Side-chain swaps at a nanobody interface with a LysR-type protein

The target is an HTH LysR-type domain-containing protein from Mycobacterium kansasii, possibly a single domain of it: MPLSSRMPELASFEIFLAIAQTGSLGGAARELGLTQQAVSKRLAAMEAQVGVTLAARTTRGSQLTPAGVVVAEWAARLLDVASEVDAGLGALRKEGRERIKVVASQTIAEQLMPHWLLSLQDAARRRGDSAPR

The starting binder is a nanobody (VHH): QVQLVESGGGSVQPGGSLRLSCVVSGYSILIFTIGWFRQVPGKGLEWVSGIRPSRGTTYYADSVKGRFTISQDNAKNTVYLQMNSLKPEDTAMYYCAAGSRYSRDSDEYLYWGKGTQVTVSS

Predicted starting complex, target first:
């Protein structure tokens, strides 16, 4: 079964969790390198999408509603798993680039390299100039 | 408003054990990473141990590995630091701190307790 259209994007959970952790829209904005206006807009959109109010603004910051407390706990677990996947995807891209290096260094020594091996390497190097790190 | 209160400090002989508690109020420990830091008077803060309660992932400084164990009790919203085989070098004020992510840098932590003293006298 696919997730419902009321399920927010991961970015929305990330912003909401930062609001919960820092206690303010401004704190979340600083943590994430966003403007406070962008944080506020995303929170409002998330609340509209899920259909419940998650945080209320006060003169000194933001306070979570009871629903917001529950959602923040869910967000924490969800983002922990998402971070593992993101790191794993990064590792897969690095492995693909290393296979491209092996094929490139062997091309001079093996003038008739098997075409099947080259096609695997070609798929991995569609990105030619991948970022470092 | 998030508040952290440490307890369980005291005086013990070398080789002894203590269990520190960090009780968190305001929000669930599940939304934070909790770290333990210690400070000897006149020196900077030293990171000791950390836990990510939502995952249960634990971290230790090399100087305490194998002797200290960090754990959690979600129902009590509490993080513990079990300190075994204590040495005089472990004498310090111990602080718990809550932040958004794992870090050994005390500047990355948002909320701090007032500390609990641990004294290991030979």
């Amino acid at each position: 079964m696919p997730l419902s259209s009321r399920m927010p994007e991961l970015a929305s959970f990330e912003i909401f969790l930062a609001i919960a952790q820092t206690g303010s829209l401004g704190g979340a904005a600083r943590e994430l390198g966003l403007t406070q206006q962008a944080v506020s807009k995303r929170l409002a959109a998330m609340e509209a999408q899920v259909g419940v109010t998650l945080a209320a603004r006060t003169t000194r910051g933001s306070q979570l509603t009871p629903a917001g407390v529950v959602v923040a706990e869910w967000a924490a677990r969800l983002l922990d798993v998402a971070s593992e996947v993101d790191a794993g995807l990064g590792a897969l891209r690095k492995e693909g680039r290393e296979r491209i290096k092996v094929v490139a260094s062997q091309t001079i020594a093996e003038q008739l390299m098997p075409h099947w091996l080259l096609s695997l390497q070609d798929a991995a190097r569609r990105r030619g100039d991948s970022a470092p790190r | 408003q998030v508040q952290l209160v440490e307890s369980g400090g005291g005086s013990v002989q070398p080789g002894g054990s203590l269990r520190l508690s960090c009780v968190v109020s305001g929000y669930s420990i599940l939304i934070f990473t909790i770290g333990w830091f210690r400070q000897v008077p006149g020196k900077g803060l030293e990171w000791v141990s950390g836990i990510r309660p939502s995952r249960g992932t634990t971290y230790y400084a090399d100087s305490v590995k194998g002797r200290f164990t960090i754990s959690q009790d979600n129902a009590k919203n509490t993080v513990y630091l079990q300190m075994n085989s204590l040495k005089p070098e472990d004498t310090a004020m111990y602080y718990c701190a809550a932040g958004s992510r794992y870090s050994r840098d005390s500047d990355e932590y948002l909320y701090w307790g007032k500390g609990t003293q641990v004294t290991v006298s030979s």

The site is mostly helical. It combines the target's nonpolar L17, A20 and A72, polar Q21 and T22, and acidic E31, E73 and D80, and all three of the binder's CDR loops reach it. Numbering runs sequentially along each chain and follows no antibody scheme. All structures and outcomes here are computed predictions, and none is an experimental measurement. Each step alters the running best, initially the starting binder.

Step 1 is L110->K in CDR3, where the leucine rests against target Q21 and T22. With this swap, predicted affinity stays about the same, and the leucine is kept. The lysine only grazes those residues, while binder S100 gains a hydrogen bond to target Q21 and binder Y111 gains one to the backbone of target G23. These bonds may offset the lost packing.

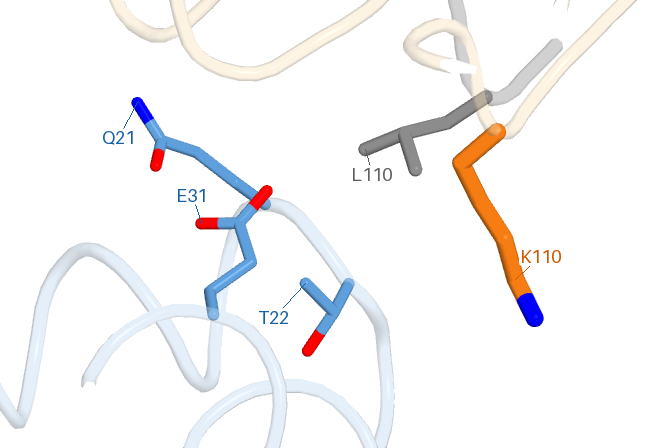
Binder L110->K near target Q21, T22 and E31, with the old side chain gray, the new one orange and target residues blue. Only one of the repeated predictions is pictured each time, with dashes for its possible hydrogen bonds; the description keeps to bonds found in a majority of the models.

Step 2 is S28->M/I31->L/Y111->N. In CDR1, S28 hydrogen-bonds to target E73, and I31 sits among target L17, A20, Q21, A72 and E73. In CDR3, Y111 bonds to the backbone of target Q21 and T22. The variant is predicted to be a far weaker hit than the running best and is dropped. It has no reliable bound arrangement, and no single swap can be blamed.

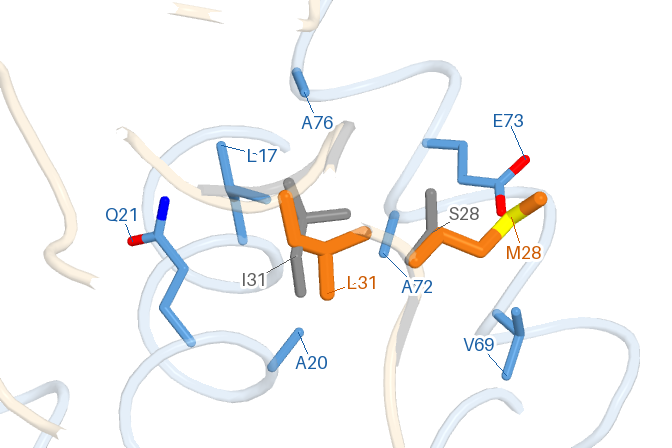
Binder I31->L and S28->M overlaid on the earlier pose, near target L17, Q21 and E73.

Step 3 is S100->D in CDR3, replacing a serine that hydrogen-bonds to target E31. Relative to the running best, this makes a poorer predicted binder, so the serine stays. The aspartate lies against target Q21 and close to E31, where repulsion between the two carboxylates is the likely cost.

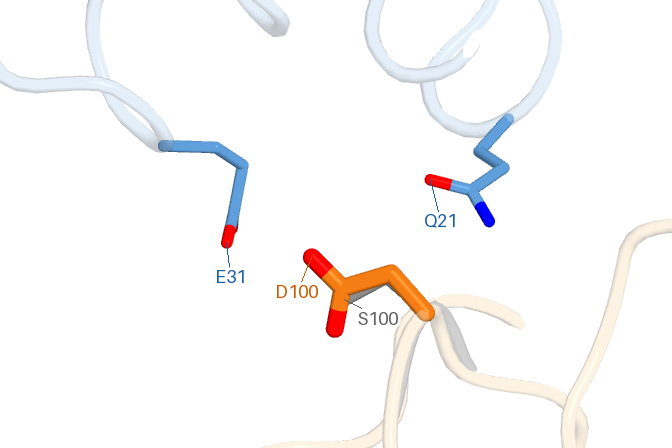
Binder S100->D beside target Q21 and E31.

Step 4 is Y27->R/I31->Y/S100->R. Y27 in CDR1 contacts target L64 and bonds to its backbone, binder I31 occupies the nonpolar patch, and binder S100 bonds to target E31. In the model, the variant performs far worse than the running best and is discarded. Its placement is too uncertain for contacts to explain the loss.

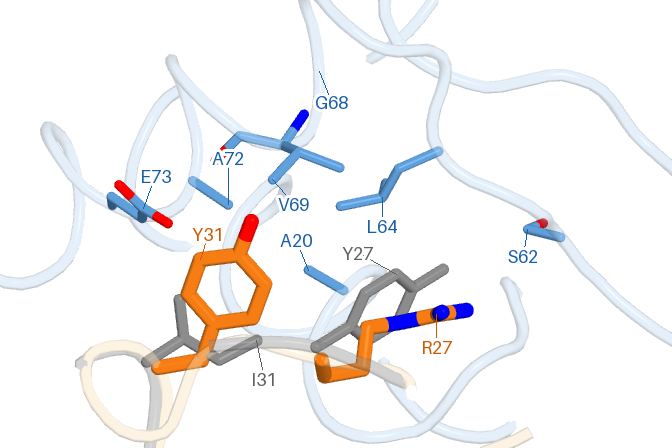
Binder I31->Y and Y27->R overlaid on the earlier pose, near target A20, L64 and E73.

Step 5 is R55->A in CDR2, where the arginine lies against target D80 and forms a salt bridge with E84. Predicted binding goes up, and the variant becomes the running best. The alanine hardly reaches target D80 and the bridge is gone, so the contacts do not explain the gain. Possibly the long, flexible arginine costs more to hold in place than it returns.

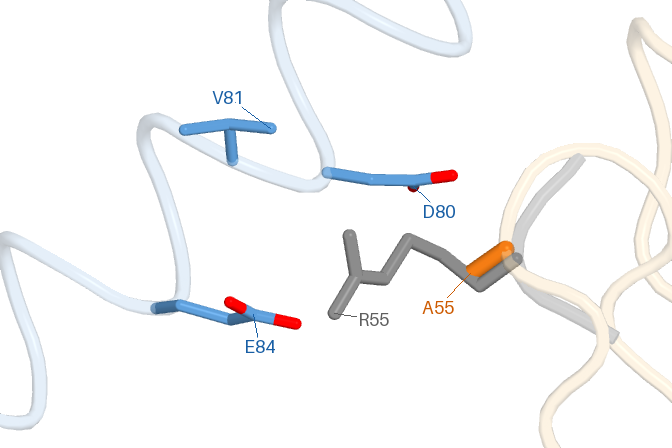
Binder R55->A beside target D80, V81 and E84.

Step 6 is S100->R alone, again replacing the serine bonded to target E31. Affinity is expected to increase, and the swap is carried forward. The arginine lies along target Q21 and E31, hydrogen-bonding to the first and forming a salt bridge with the second, while binder R101 loses its own bridge to that glutamate. A long, positive side chain appears to serve both target residues at once, consistent with the opposite result for aspartate.

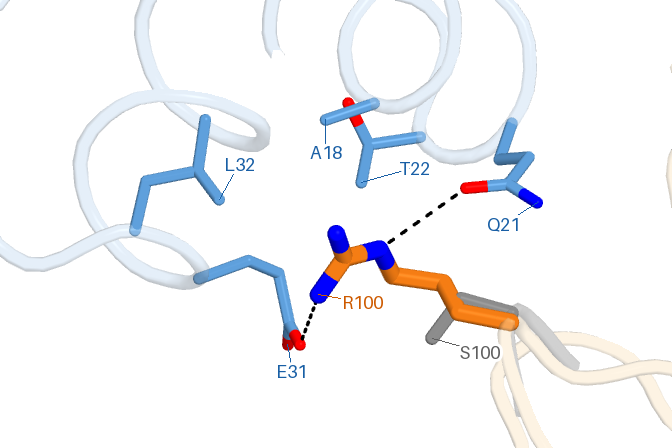
Binder S100->R among target A18, Q21, T22, E31 and L32.

Step 7 is L110->R, at the leucine touching target Q21 and T22. This binder is a weaker predicted hit than the running best and is set aside. The arginine contacts target T22 and bonds to its backbone, but binder E108 now sits near target E31. That repulsion, which does not appear with lysine in step 1, may outweigh the new bond.

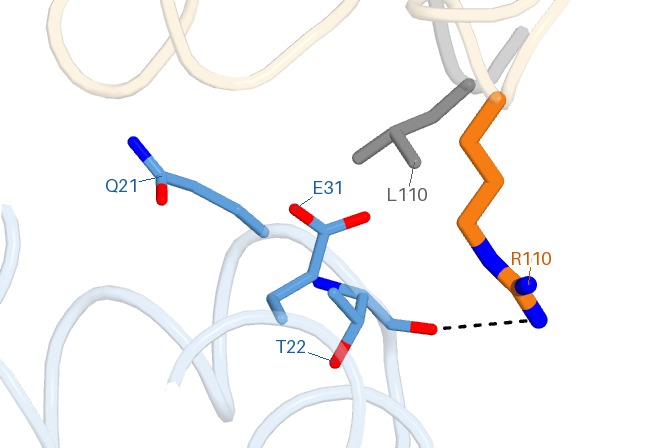
Binder L110->R near target Q21, T22 and E31.

Step 8 is Y27->I, removing the tyrosine that contacts and hydrogen-bonds to target L64. The swap yields a roughly equivalent binder in the prediction, so the running best is unchanged. The isoleucine only brushes target A20, and binder L110 loses its packing against target T22. The tyrosine's contacts therefore seem dispensable.

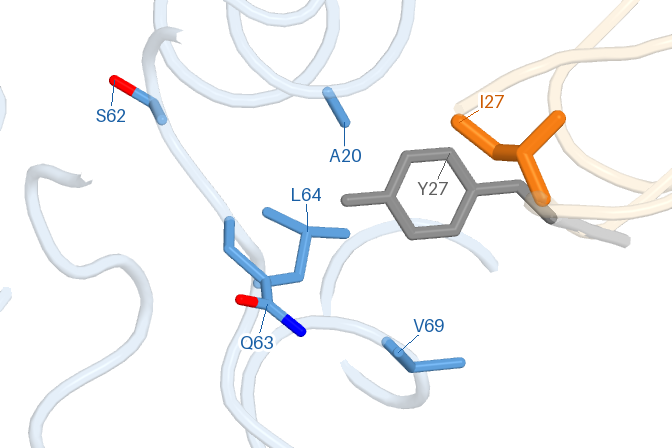
Binder Y27->I near target A20, L64 and V69.

Step 9 is Y27->I/F32->L/A55->N. Beforehand, binder Y27 engages target L64, F32 in CDR1 leans on target Q21, and binder A55 scarcely meets target D80. The variant is predicted to perform better than the running best, and all three swaps are carried forward. Binder I27 and L32 both press against target Q21, which binder L110 no longer does, and binder N55 hydrogen-bonds to target D80. Either the rearranged packing or the new bond could help. Since Y27->I alone changes little, the gain probably needs at least one of the other swaps.

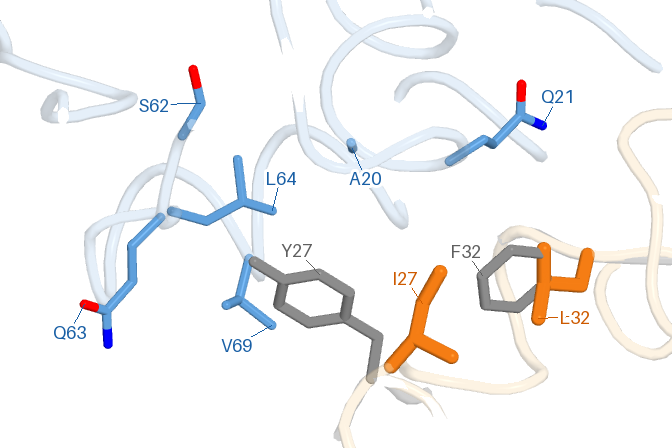
Binder Y27->I and F32->L near target A20, Q21 and L64.

Step 10 is S54->D in CDR2, where the serine hydrogen-bonds to target D80. Modelled binding is sharply down against the running best, and the serine is retained. The aspartate touches target R77 but also sits close to D80. Exchanging a hydrogen-bond donor for a repelling charge probably accounts for the large loss.

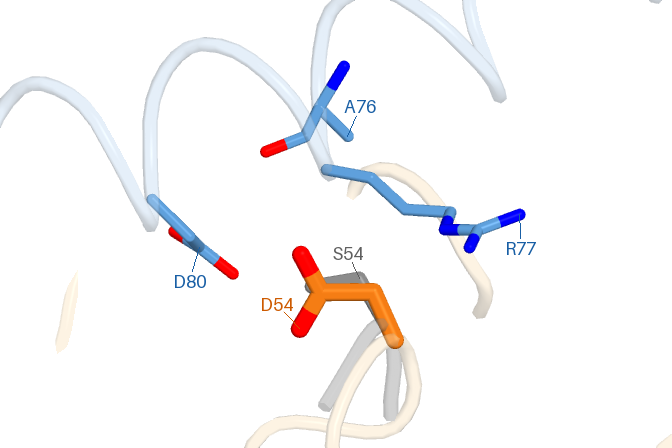
Binder S54->D beside target A76, R77 and D80.

Step 11 is R52->S/L110->R/Y111->R. R52 in CDR2 forms a salt bridge with target D80, binder L110 touches target T22, and binder Y111 bonds to the backbone of target Q21 and T22. With these swaps, affinity is expected to fall steeply, and none is kept. Binder S52 makes little contact with target D80, and binder R111 keeps only the bond to target Q21. New contacts include a salt bridge from binder R110 to target E31 and a backbone bond from binder S54 to target R77. They apparently fail to compensate, though each swap's share is unresolved.

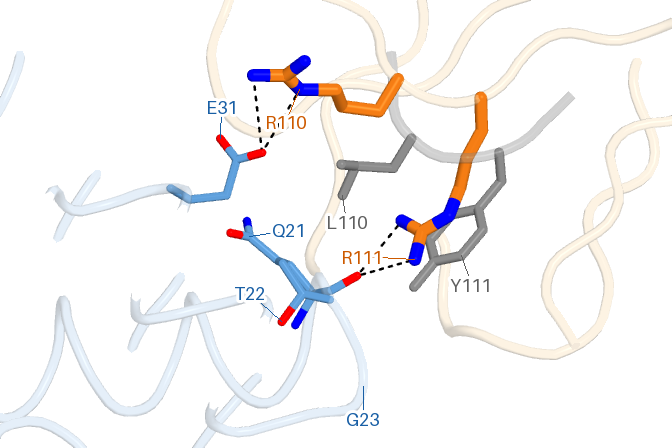
Binder Y111->R and L110->R near target Q21, T22, G23 and E31.

Step 12 is I31->V/R52->S/R100->Q, changing the isoleucine in the nonpolar patch and the arginines paired with target D80 and E31. The computed result is a much weaker hit than the running best, which stands. No dependable pose emerges. Removing both positive charges while trimming nonpolar surface is a plausible cause, but the effects cannot be separated.

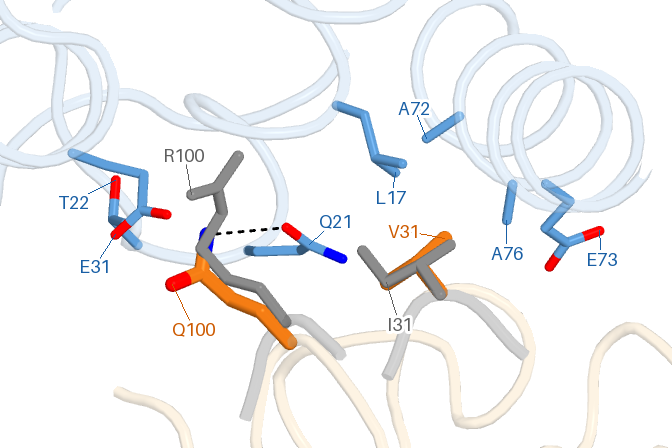
Binder I31->V and R100->Q overlaid on the earlier pose, near target L17, Q21, E31 and A72.

Step 13 is R52->F, at the arginine that both packs and pairs with target D80. Relative to the running best, the modelled binder is poorer, and the arginine remains. The phenylalanine still lies against target D80, but the salt bridge disappears, as does the hydrogen bond from binder S54. This suggests that bulk alone cannot replace polar partners for the carboxylate.

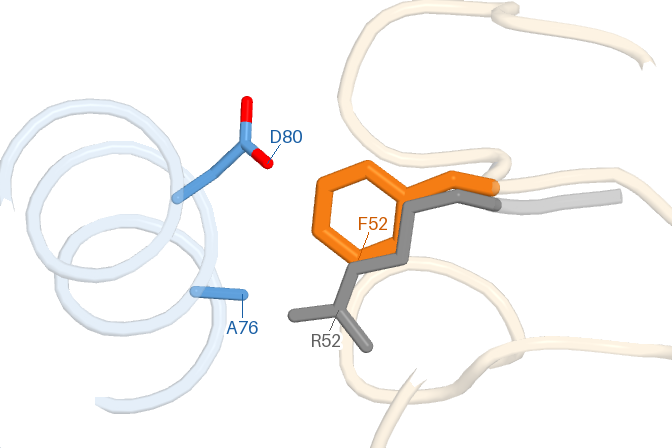
Binder R52->F beside target A76 and D80.

Step 14 is I31->F. The isoleucine contacts target L17, A20, Q21, A72 and E73, and its backbone bonds to Q21. The variant performs worse than the running best in the prediction and is not adopted. The phenylalanine keeps all these contacts and reaches target L64, while binder R100 adds a backbone bond to target Q21. The contacts do not account for the decline, although a rigid ring may fit the space less comfortably.

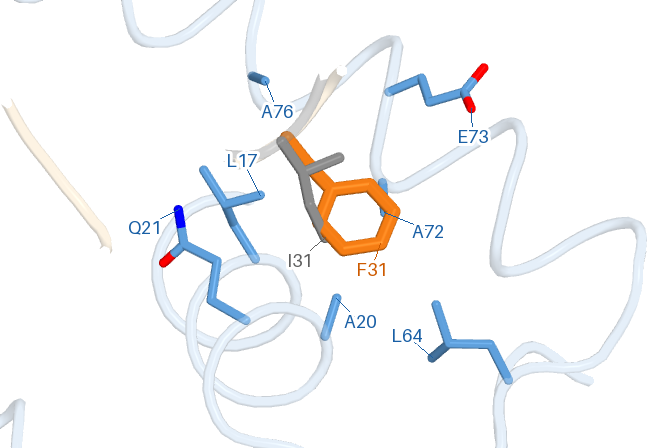
Binder I31->F among target L17, A20, Q21, L64, A72 and E73.

Step 15 is L32->Q/R52->Y/S54->Y. Binder L32 rests on target Q21, while binder R52 and S54 both engage target D80. Predicted binding drops far below the running best, and the swaps are discarded. The model cannot place this variant with confidence. Two large rings may crowd the region around target D80, but the glutamine could also contribute.

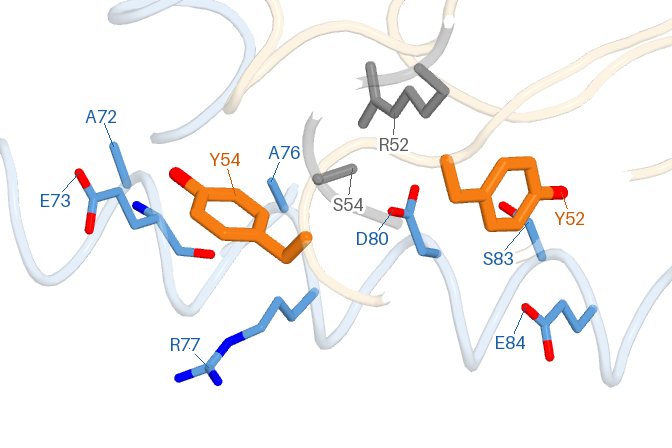
Binder S54->Y and R52->Y overlaid on the earlier pose, near target A76, R77, D80 and E84.

Step 16 is L30->G/I31->Y/Y111->W. L30 in CDR1 lies against target E73, binder I31 fills the nonpolar patch, and binder Y111 bonds to the target backbone at Q21 and T22. Affinity is predicted to decrease greatly, so the running best holds. There is no trustworthy pose to inspect. Tyrosine at binder position 31 is shared with step 4 and is a suspect, but neither step isolates it.

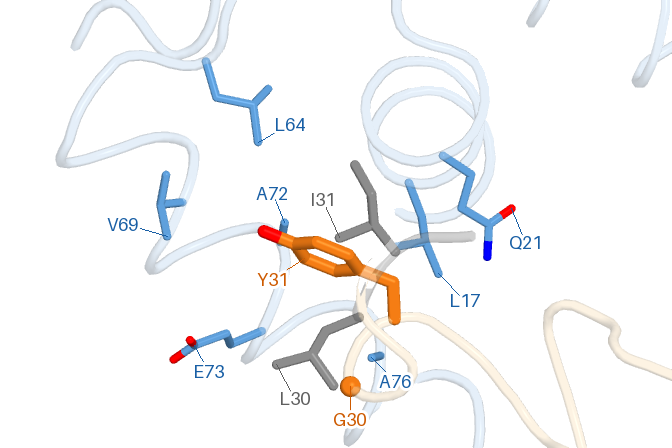
Binder I31->Y and L30->G overlaid on the earlier pose, near target L17, Q21, V69 and E73.

Step 17 is I31->W, a lone swap of the isoleucine seated among target L17, A20 and A72. This binder is a far weaker predicted hit than the running best and is rejected. Its bound position is unresolved. Together with the milder loss for phenylalanine, the result suggests that the patch tolerates aromatic side chains less as they grow.

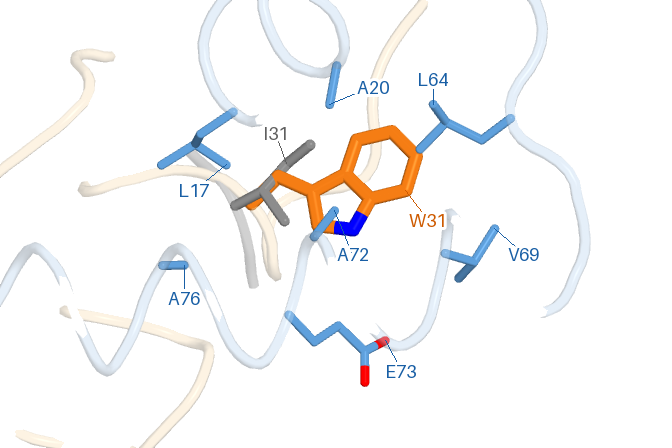
Binder I31->W overlaid on the earlier pose, near target L17, A20, L64 and A72.

The best design overall comes from step 9 and carries Y27->I/F32->L/R55->N/S100->R relative to the start. It is predicted to bind far better than the starting nanobody, with a confidently modelled interface. Its sequence is: QVQLVESGGGSVQPGGSLRLSCVVSGISILILTIGWFRQVPGKGLEWVSGIRPSNGTTYYADSVKGRFTISQDNAKNTVYLQMNSLKPEDTAMYYCAAGRRYSRDSDEYLYWGKGTQVTVSS

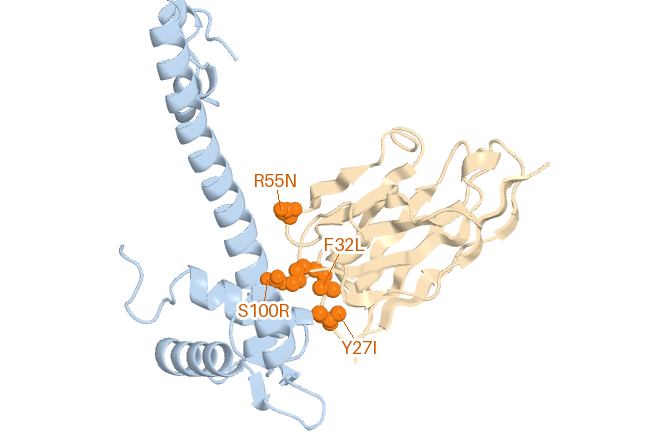
The whole final complex, with the target pale blue, the binder pale orange and side chains that differ from the start shown as orange spheres.

The predictions favor a binder with aliphatic side chains in CDR1. Binder I31 occupies the patch formed by target L17, A20 and A72, binder I27 and L32 lie against target Q21, and binder S28 and L30 meet target E73. In CDR2, they favor a positive charge and compact hydrogen-bond donors around target D80, supplied by binder R52, S54 and N55. The benefit of binder I27, L32 and N55 is seen only as a group. In CDR3, they favor arginine at position 100 to engage target Q21 and E31, with binder L110 against target T22. Binder Y111 bonds to the neighboring target backbone, though it is never varied alone.

The predictions disfavor aspartate at binder positions 54 and 100, aromatic side chains at 31 and 52, and arginine at 55 and 110. Although the site is acidic, positive charge is expected to help only at particular positions, and extra contacts do not by themselves improve predicted binding.